# Reading a nanobody interface on a HIT family protein, one mutant at a time

The target is a HIT family protein from Pseudomonadota.

Target sequence: MQIPLQFHVAETTGWLVNHRMKSALPGYLMISSKTDTTDLSDLSEKALGEFGPLLARTQKALKQDLNAQRVYIGRYGHSPGYPIHFHVIPIYDWVEELFWKDGRYRLLENFAEGRGETAADGVELTLFVWREFCERAVPPPVRGPSVSEVIALLREVMRFPAP

Starting binder, a nanobody numbered sequentially from its first residue: QVQLVESGGGLVQVGGSLRLSCVVSGSPFDYLPRGWYRQAPGKRREMVADIDIWDKINYAGSVKGRFTISRDNAKKTSYLQMNNVKPEDTGVYYCRLKIGGDYWGQGTQVTVSS

Predicted structure:
Amino acid sequence: MQIPLQFHVAETTGWLVNHRMKSALPGYLMISSKTDTTDLSDLSEKALGEFGPLLARTQKALKQDLNAQRVYIGRYGHSPGYPIHFHVIPIYDWVEELFWKDGRYRLLENFAEGRGETAADGVELTLFVWREFCERAVPPPVRGPSVSEVIALLREVMRFPAP
Amino acid sequence: QVQLVESGGGLVQVGGSLRLSCVVSGSPFDYLPRGWYRQAPGKRREMVADIDIWDKINYAGSVKGRFTISRDNAKKTSYLQMNNVKPEDTGVYYCRLKIGGDYWGQGTQVTVSS
Repeated sequence: MQIPLQFHVAETTGWLVNHRMKSALPGYLMISSKTDTTDLSDLSEKALGEFGPLLARTQKALKQDLNAQRVYIGRYGHSPGYPIHFHVIPIYDWVEELFWKDGRYRLLENFAEGRGETAADGVELTLFVWREFCERAVPPPVRGPSVSEVIALLREVMRFPAP
Repeated sequence: QVQLVESGGGLVQVGGSLRLSCVVSGSPFDYLPRGWYRQAPGKRREMVADIDIWDKINYAGSVKGRFTISRDNAKKTSYLQMNNVKPEDTGVYYCRLKIGGDYWGQGTQVTVSS
């Protein structure tokens, strides 16, 4: 599937950074291989060498320019015919506040049988973002800039340095 | 090209009020975070208040309950409302913009007199 240009944020020779089309959470990014392969070992040495610096720069922009308190990075899907892609998920303070108001997402308590969970879990926060901002027909209201405004800002701040 | 200009400083009596403004020019973005800092004579520059891109606000303990930060995105302006001012609030007040870079205004003097 081609990603519409309006969602493109940055790119390298081997990778595209785009805003996730199905996310109402501004700054939810995808980093996708331009090579149509599903196995990391099939990526070129150039693409592999680009990934670490690109990921670090992407996280930095989310933390420094969008003030994300946490950034979760994950690879989950591997449907046939889809390129390798990574989720880069910003958690803003206001997102975590909403998470704590909704006890349905304390899923890991069911496995611990104990008490003492005082910090958010990355898996639970990821599920919260997916359900509330990506899958829900009416997502929570976003305070601040829109998705399109965040894309424009990220394009500006994610300029790659000269060689 | 990004420039910050503070205004509204001056002389104010103990217990009085003053409103500072900081206007940003040279940025196309409306949702601009802002920090207010101050530097008293003989002291280091310190954070007073900030408001991030998502409207999260933080205050220094010494001003909490007395100062209020706000912004008007359409005017690219941040305000610092200073109420019940004290002699220790005297200093040069700077605004700061940290997005895509780290930008400071030239400062505006606030002097609290009895």

Every structure and every effect on binding described here is computed from models, and none has been tested by experiment.

## Phe29Leu and Ile99Leu

Mutation: Phe29Leu with Ile99Leu; predicted binding: about the same as the template, meaning the best design so far. The template therefore stays as it is. Phe29, in the binder's first loop (CDR1), packs against target Ala152, Leu153 and Glu156; Leu29 keeps the first two. Ile99, in the third loop (CDR3), touches target Asp65 and Leu153, whereas Leu99 touches Glu156. Both substitutions keep a greasy side chain, which may be why little changes, even though binder Lys56 loses its packing on target Asp93.

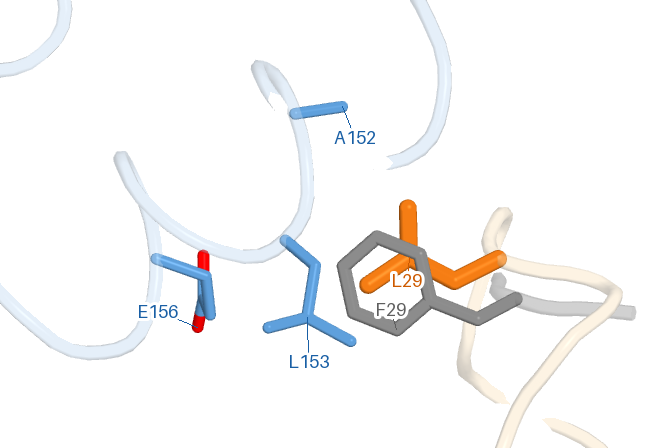
The binder's Phe29Leu substitution, old side chain gray and new one orange, beside target residues Ala152, Leu153 and Glu156 in blue. Here and below, any dashes link polar atoms that lie close in one sampled model; the text goes by what most predictions agree on, which may be fewer bonds.

## Tyr31Phe and Ile53Pro

Should the binder carry Tyr31Phe and Ile53Pro, its affinity for the target is predicted to hold roughly steady, and the template is kept. Tyr31 (CDR1) packs on target Gly144, Pro145 and Glu149. Phe31 gives up Gly144 but reaches Leu153. In the second loop (CDR2), Pro53 still covers target Leu66 and Pro145, just as Ile53 does. Phenylalanine keeps tyrosine's aromatic ring without its hydroxyl, so the preserved packing plausibly accounts for the small effect.

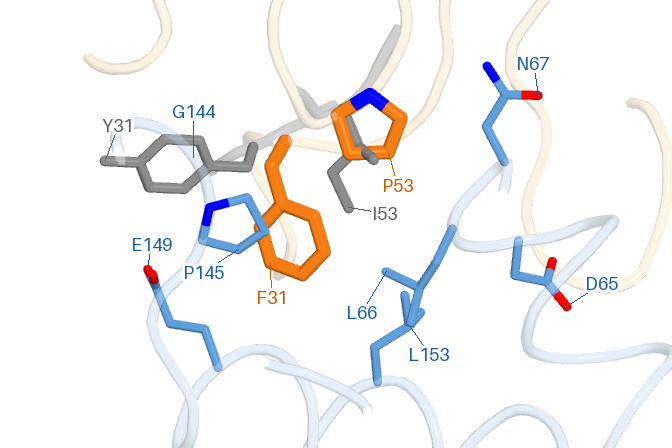
The binder's Tyr31Phe and Ile53Pro substitutions near target residues Leu66, Pro145, Glu149 and Leu153.

## Phe29Asp, Ile53Leu and Trp54His

Applied to the template, Phe29Asp, Ile53Leu and Trp54His together are predicted to disfavor binding strongly, so none is carried forward. In the template, Trp54 (CDR2) packs on target Pro26, Tyr92, Trp94, Val142, Gly144 and Pro145, and its side chain hydrogen-bonds to the backbone of Leu66. The model gives no trustworthy placement for this mutant, so its new contacts cannot be read. One likely problem is Asp29, which puts a negative charge where Phe29 met greasy residues and target Glu156.

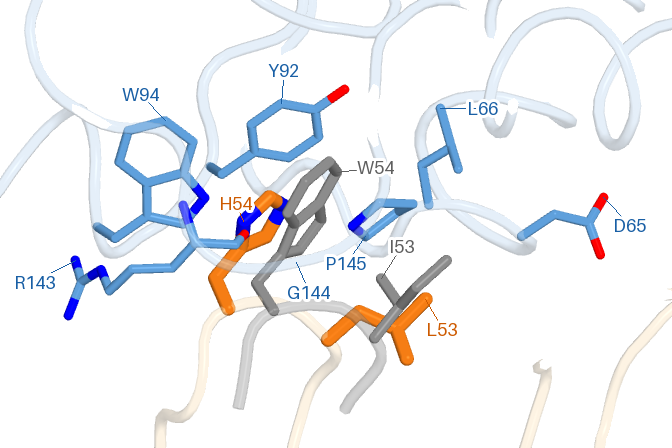
The binder's Trp54His and Ile53Leu substitutions, laid onto the earlier design's pose, near target residues Leu66, Tyr92, Trp94, Gly144 and Pro145.

## Tyr31Arg and Trp54Phe

Introducing Tyr31Arg and Trp54Phe into the binder is predicted to decrease its affinity for the target by a large margin. The template stands. Again the mutant has no dependable modeled pose, so only the template's contacts can guide us. Phe54 is still aromatic, but it is smaller than tryptophan and its side chain cannot make the hydrogen bond to target Leu66. That loss may contribute, though Arg31 changes at the same time and the two effects cannot be separated.

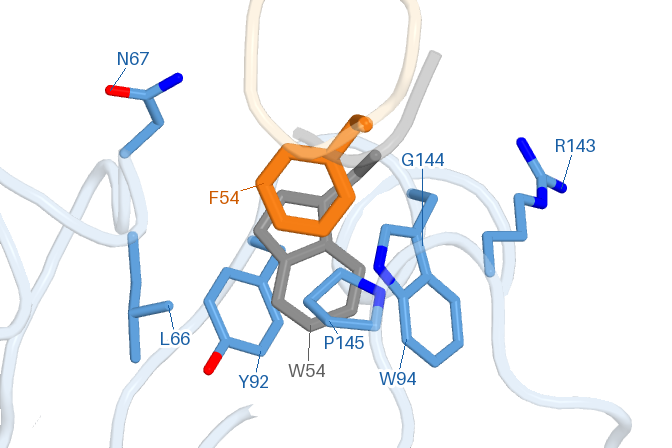
The binder's Trp54Phe substitution near target residues Leu66, Tyr92, Trp94, Gly144 and Pro145.

## Tyr31Ser and Ile53Val

Provided Tyr31Ser and Ile53Val are present, the binder's hold on the target is predicted to loosen, plainly though not drastically. The template is unchanged. Ser31 touches only target Pro145, losing Gly144 and Glu149, while Val53 retains Ile53's contacts with Leu66 and Pro145. Serine is small and has no ring, so the reduced packing at position 31 is a reasonable suspect.

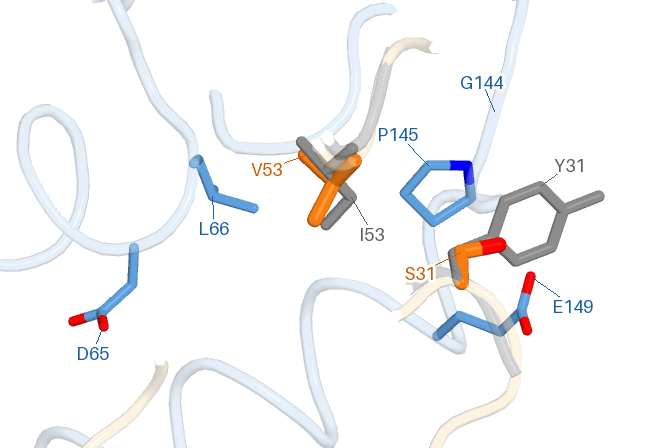
The binder's Tyr31Ser and Ile53Val substitutions near target residues Leu66, Gly144, Pro145 and Glu149.

## Tyr31Arg and Asp52Val

Mutation: Tyr31Arg with Asp52Val; predicted binding: much weaker than the template, which is retained. Asp52 (CDR2) packs on target Asn67 and hydrogen-bonds to it. Valine's side chain cannot form that bond, which may be part of the cost. The mutant's pose is too uncertain to show what either new residue touches, or to divide the blame between them.

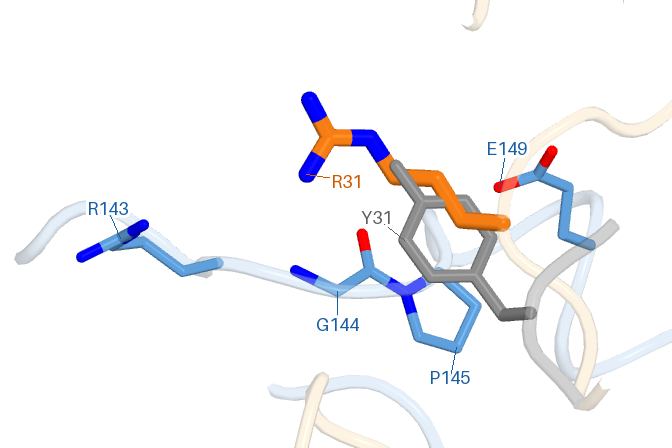
The binder's Tyr31Arg substitution near target residues Arg143, Gly144, Pro145 and Glu149.

## Asp52Asn, Ile99Leu and Gly101Arg

Should the binder carry Asp52Asn, Ile99Leu and Gly101Arg, its affinity for the target is predicted to rise sharply. All three substitutions enter the template. Asn52 still packs on target Asn67 but drops the hydrogen bond, Leu99 makes only glancing contacts, and Arg101 (CDR3) has no lasting one. Elsewhere, the side chain of Tyr31 gains a hydrogen bond to the backbone of target Glu149, Leu32 packs on Leu153, and the backbone of Ile53 bonds to Asn67. The mutant also sheds a negative charge and adds a positive one, which may suit a target face containing Asp65, Asp93, Glu149 and Glu156. No single substitution can claim the gain.

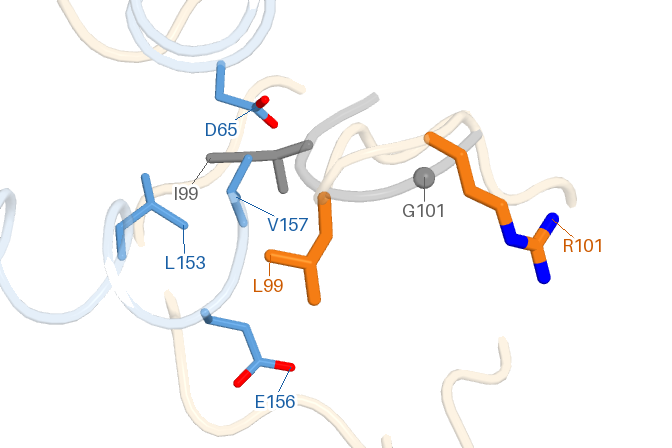
The binder's Ile99Leu and Gly101Arg substitutions near target residues Asp65, Leu153, Glu156 and Val157.

## Asn52Asp, Leu99Thr and Gly100Ser

Applied to the new template, Asn52Asp, Leu99Thr and Gly100Ser are predicted to disfavor binding heavily, and all three are dropped. Asp52 recovers its hydrogen bond to target Asn67, but that does not rescue the mutant. The backbone bond from Gly100 (CDR3) to target Asp65 disappears, as do Ile53's contacts with Asn67 and Lys98's hydrogen bond to Gln64. Thr99 merely grazes Asp65; being smaller and more polar than leucine, it may suit this spot less well.

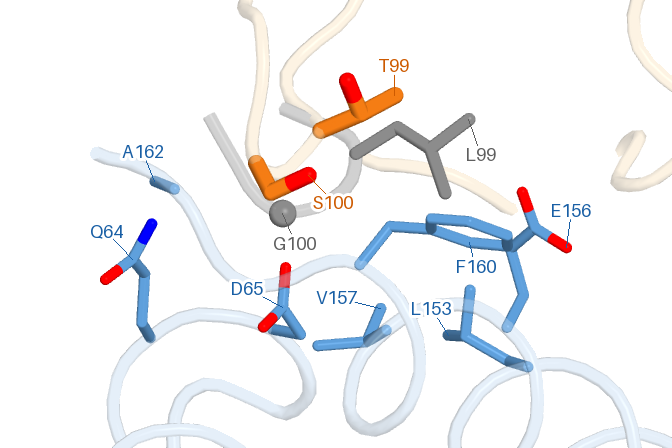
The binder's Leu99Thr and Gly100Ser substitutions near target residues Gln64, Asp65, Leu153, Glu156 and Val157.

## Ile53Trp and Trp54Val

Introducing Ile53Trp and Trp54Val into the binder is predicted to decrease its affinity for the target greatly, so the template remains. This pair moves the large aromatic side chain one position along. Val54 is far smaller than Trp54 and cannot supply its side-chain hydrogen bond to target Leu66, a likely handicap. The modeled pose is unreliable, so whether Trp53 finds useful contacts is unknown.

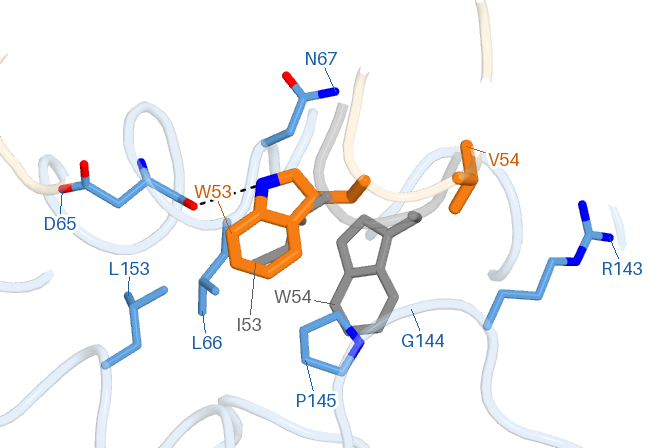
The binder's Ile53Trp and Trp54Val substitutions near target residues Leu66, Asn67, Gly144 and Pro145.

## Phe29Ile, Tyr31Trp and Asn52Phe

Provided Phe29Ile, Tyr31Trp and Asn52Phe are present, the binder's hold on the target is predicted to loosen severely. The template keeps its original residues. Ile29 loses target Glu156; Trp31 loses Leu153 and the hydrogen bond to Glu149; Phe52 only brushes Asn67. Lys56 also stops packing on Asp93. Phe52 trades a polar side chain for a greasy one beside polar Asn67, a plausible mismatch, but the three effects remain entangled.

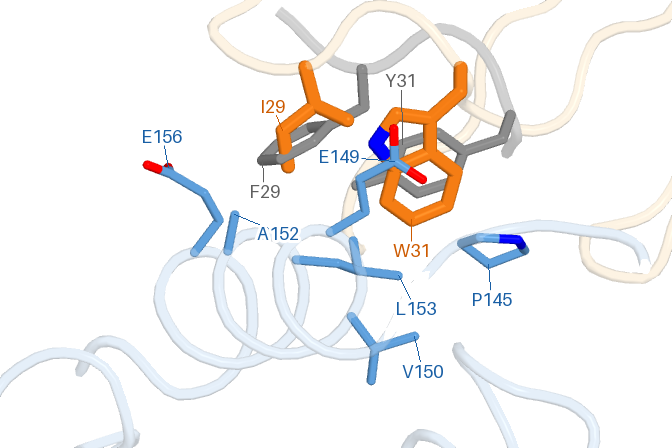
The binder's Phe29Ile and Tyr31Trp substitutions near target residues Pro145, Glu149, Ala152, Leu153 and Glu156.

## Asn52Arg and Ile53Val

Mutation: Asn52Arg with Ile53Val; predicted binding: far weaker than the template, which carries on unaltered. Arg52 still packs on target Asn67, and Val53 still meets Leu66 and Pro145. What vanishes is the backbone hydrogen bond from position 53 to Asn67, along with Tyr31's bond to Glu149 and Lys56's packing on Asp93. These losses fit the decline, but the contacts do not reveal which substitution causes it. Added positive charge is evidently no guarantee of a better prediction.

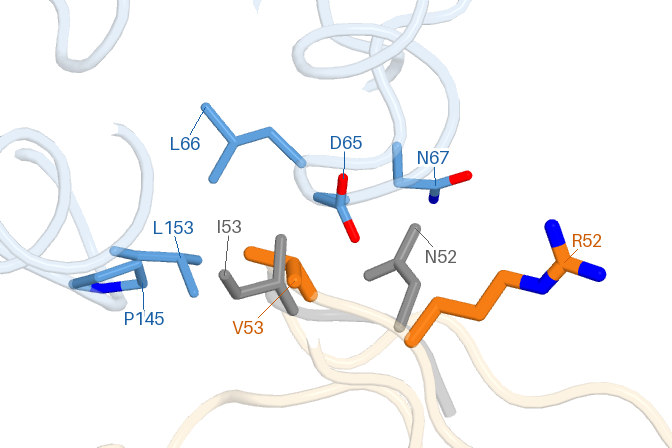
The binder's Asn52Arg and Ile53Val substitutions near target residues Leu66, Asn67 and Pro145.

## Phe29Leu and Asn52Tyr

Should the binder carry Phe29Leu and Asn52Tyr, its affinity for the target is predicted to fall, by a plain rather than a large step. Neither substitution is kept. Leu29 holds target Ala152 and Leu153 but not Glu156. Tyr52 scarcely meets Asn67, perhaps because it is much bulkier than asparagine. Tyr31 regains Gly144 yet loses its hydrogen bond to Glu149, and Ile53 loses its backbone bond to Asn67.

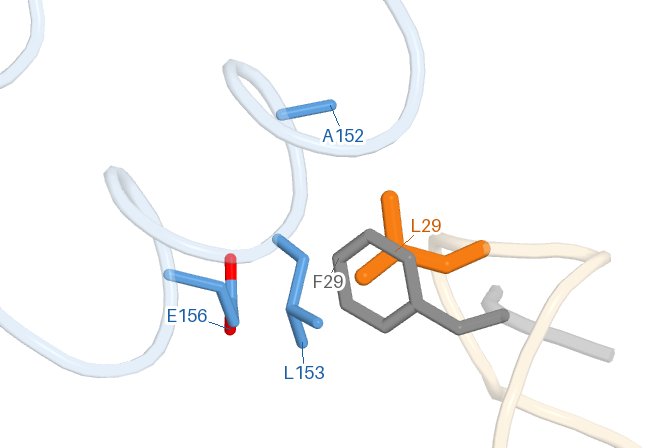
The binder's Phe29Leu substitution near target residues Ala152, Leu153 and Glu156.

## Phe29Asp, Tyr31Arg and Pro33Glu

Applied to the template, Phe29Asp, Tyr31Arg and Pro33Glu are predicted to disfavor binding by a wide margin, and the template is left alone. Glu33 (CDR1) gains a hydrogen bond to target Asn67, where Pro33 had only a passing contact. Against that, Asp29 just skims Glu149 and Leu153, and Arg31 no longer reaches either of them. Placing acidic Asp29 near acidic Glu149 is probably unfavorable, since like charges repel.

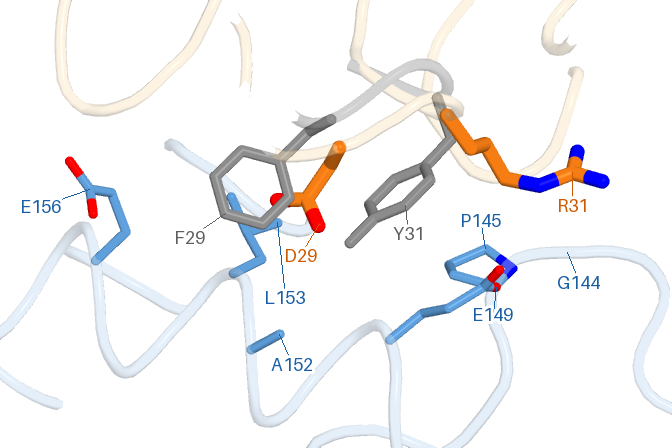
The binder's Phe29Asp and Tyr31Arg substitutions near target residues Gly144, Pro145, Glu149, Ala152 and Leu153.

## Phe29Leu, Leu32Glu and Gly100Met

Introducing Phe29Leu, Leu32Glu and Gly100Met into the binder is predicted to decrease its affinity for the target markedly. The template does not change. Leu32 (CDR1) packs on target Leu153, but Glu32 has no steady partner; a charged side chain is a poor match for a greasy neighbor. Met100 gains Glu156 and Val157 while the backbone bond to Asp65 is lost. The new packing evidently does not make up for the mutant's combined losses.

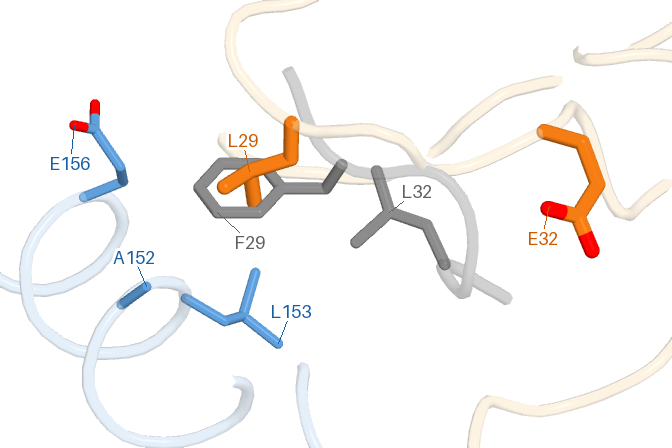
The binder's Phe29Leu and Leu32Glu substitutions near target residues Ala152, Leu153 and Glu156.

## Tyr31Arg, Asn52Lys and Ile53Leu

Provided Tyr31Arg, Asn52Lys and Ile53Leu are present, the binder's hold on the target is predicted to loosen dramatically, so the template is retained. No credible pose emerges, and the new contacts stay unknown. Arg31 lacks the aromatic ring that Tyr31 packs on target Pro145, Glu149 and Leu153, which may matter. With three simultaneous changes, that is only a partial explanation.

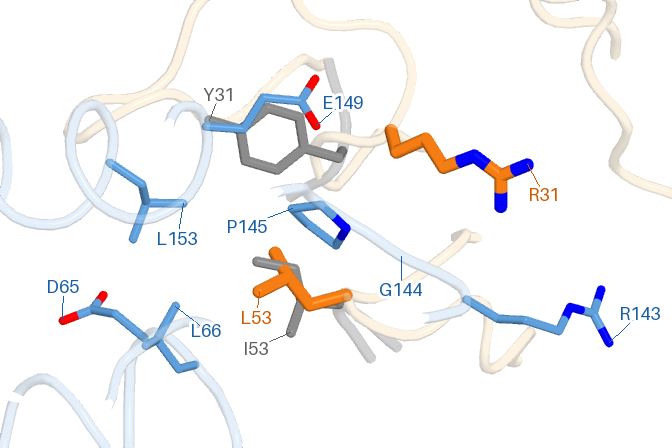
The binder's Tyr31Arg and Ile53Leu substitutions near target residues Leu66, Gly144, Pro145, Glu149 and Leu153.

## Tyr31Gln and Trp54Leu

Mutation: Tyr31Gln with Trp54Leu; predicted binding: far weaker than the template, which persists. Both substitutions remove aromatic rings, and Leu54 cannot make tryptophan's side-chain hydrogen bond to target Leu66. Greasiness alone may therefore be insufficient at position 54. The mutant's own placement is unresolved, so the share owed to each change is too.

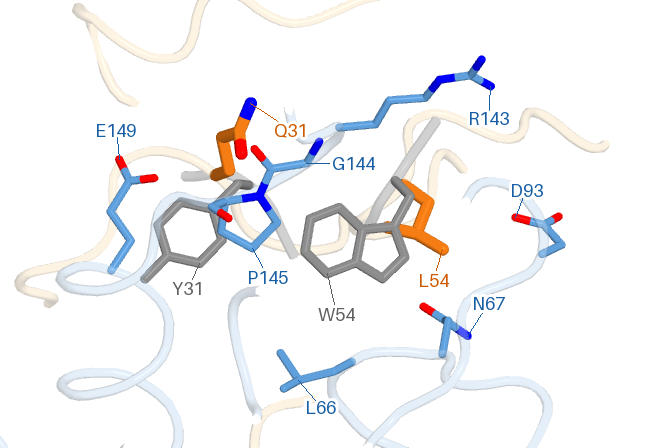
The binder's Tyr31Gln and Trp54Leu substitutions near target residues Leu66, Gly144, Pro145 and Glu149.

## Tyr31Phe and Lys98Arg

Should the binder carry Tyr31Phe and Lys98Arg, its affinity for the target is predicted to rise, a plain improvement. Both substitutions join the template. Phe31 keeps the packing on target Pro145, Glu149 and Leu153 while giving up the hydrogen bond to Glu149. Arg98 (CDR3) keeps Lys98's contacts with Gln64 and Asp65 and adds a salt bridge to Asp65. That pairing of opposite charges may outweigh the lost bond, but the two substitutions are not tested apart.

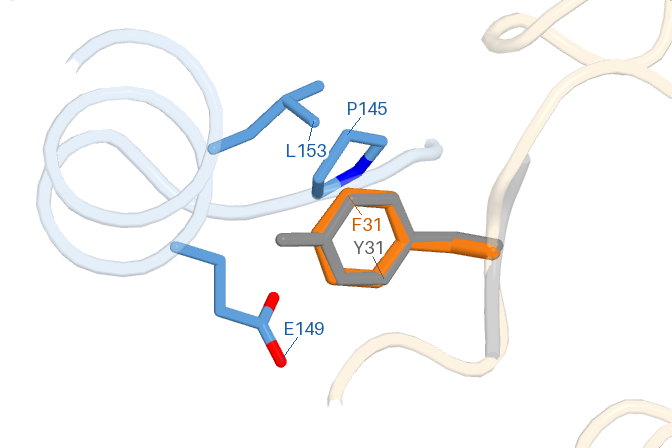
The binder's Tyr31Phe substitution near target residues Pro145, Glu149 and Leu153.

## The best design

This last mutant is the best design overall, predicted to bind far better than the starting nanobody. It carries Tyr31Phe, Asp52Asn, Lys98Arg, Ile99Leu and Gly101Arg.

Final binder sequence: QVQLVESGGGLVQVGGSLRLSCVVSGSPFDFLPRGWYRQAPGKRREMVADINIWDKINYAGSVKGRFTISRDNAKKTSYLQMNNVKPEDTGVYYCRLRLGRDYWGQGTQVTVSS

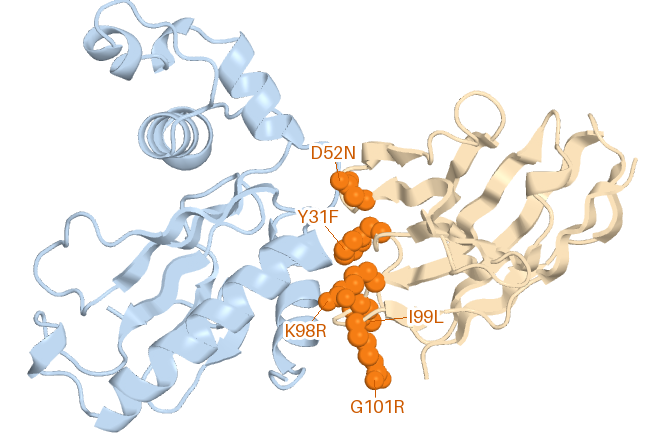
The whole final complex, with the target in pale blue, the binder in pale orange, and the side chains that differ from the start as orange spheres.

## What this target wants from a binder

The predictions favor keeping tryptophan at binder position 54. It fills a broad patch around target Tyr92, Trp94 and Pro145 and hydrogen-bonds to Leu66. Every mutant with His, Phe, Val or Leu there falls far behind, though always with other substitutions present.

At position 31, they favor a flat aromatic side chain, Tyr or Phe, against Pro145 and Glu149. Mutants with Ser, Gln or Arg do worse, as does the one with bulkier Trp. Nearby, greasy residues suit positions 29 and 32, facing Leu153. Leu29 is tolerated in one pairing but appears in two weaker mutants; acids at 29 or 32 are best avoided.

Position 52 calls for a small polar residue beside Asn67. Asparagine belongs to the improved design, while larger or greasy replacements appear only in weaker mutants. Position 53 favors isoleucine on Leu66 and Pro145; proline is tolerated in one pairing, whereas Val, Leu and Trp accompany losses.

In the third loop, a positive side chain at 98 suits Asp65, and glycine at 100 preserves a backbone bond to that same residue. Leucine is acceptable at 99, and Arg101 packs on Phe160 in the final model. Lys56, never varied, pairs with Asp93 and is sensibly kept. Because no substitution is tested alone, these remain preferences to test, not rules.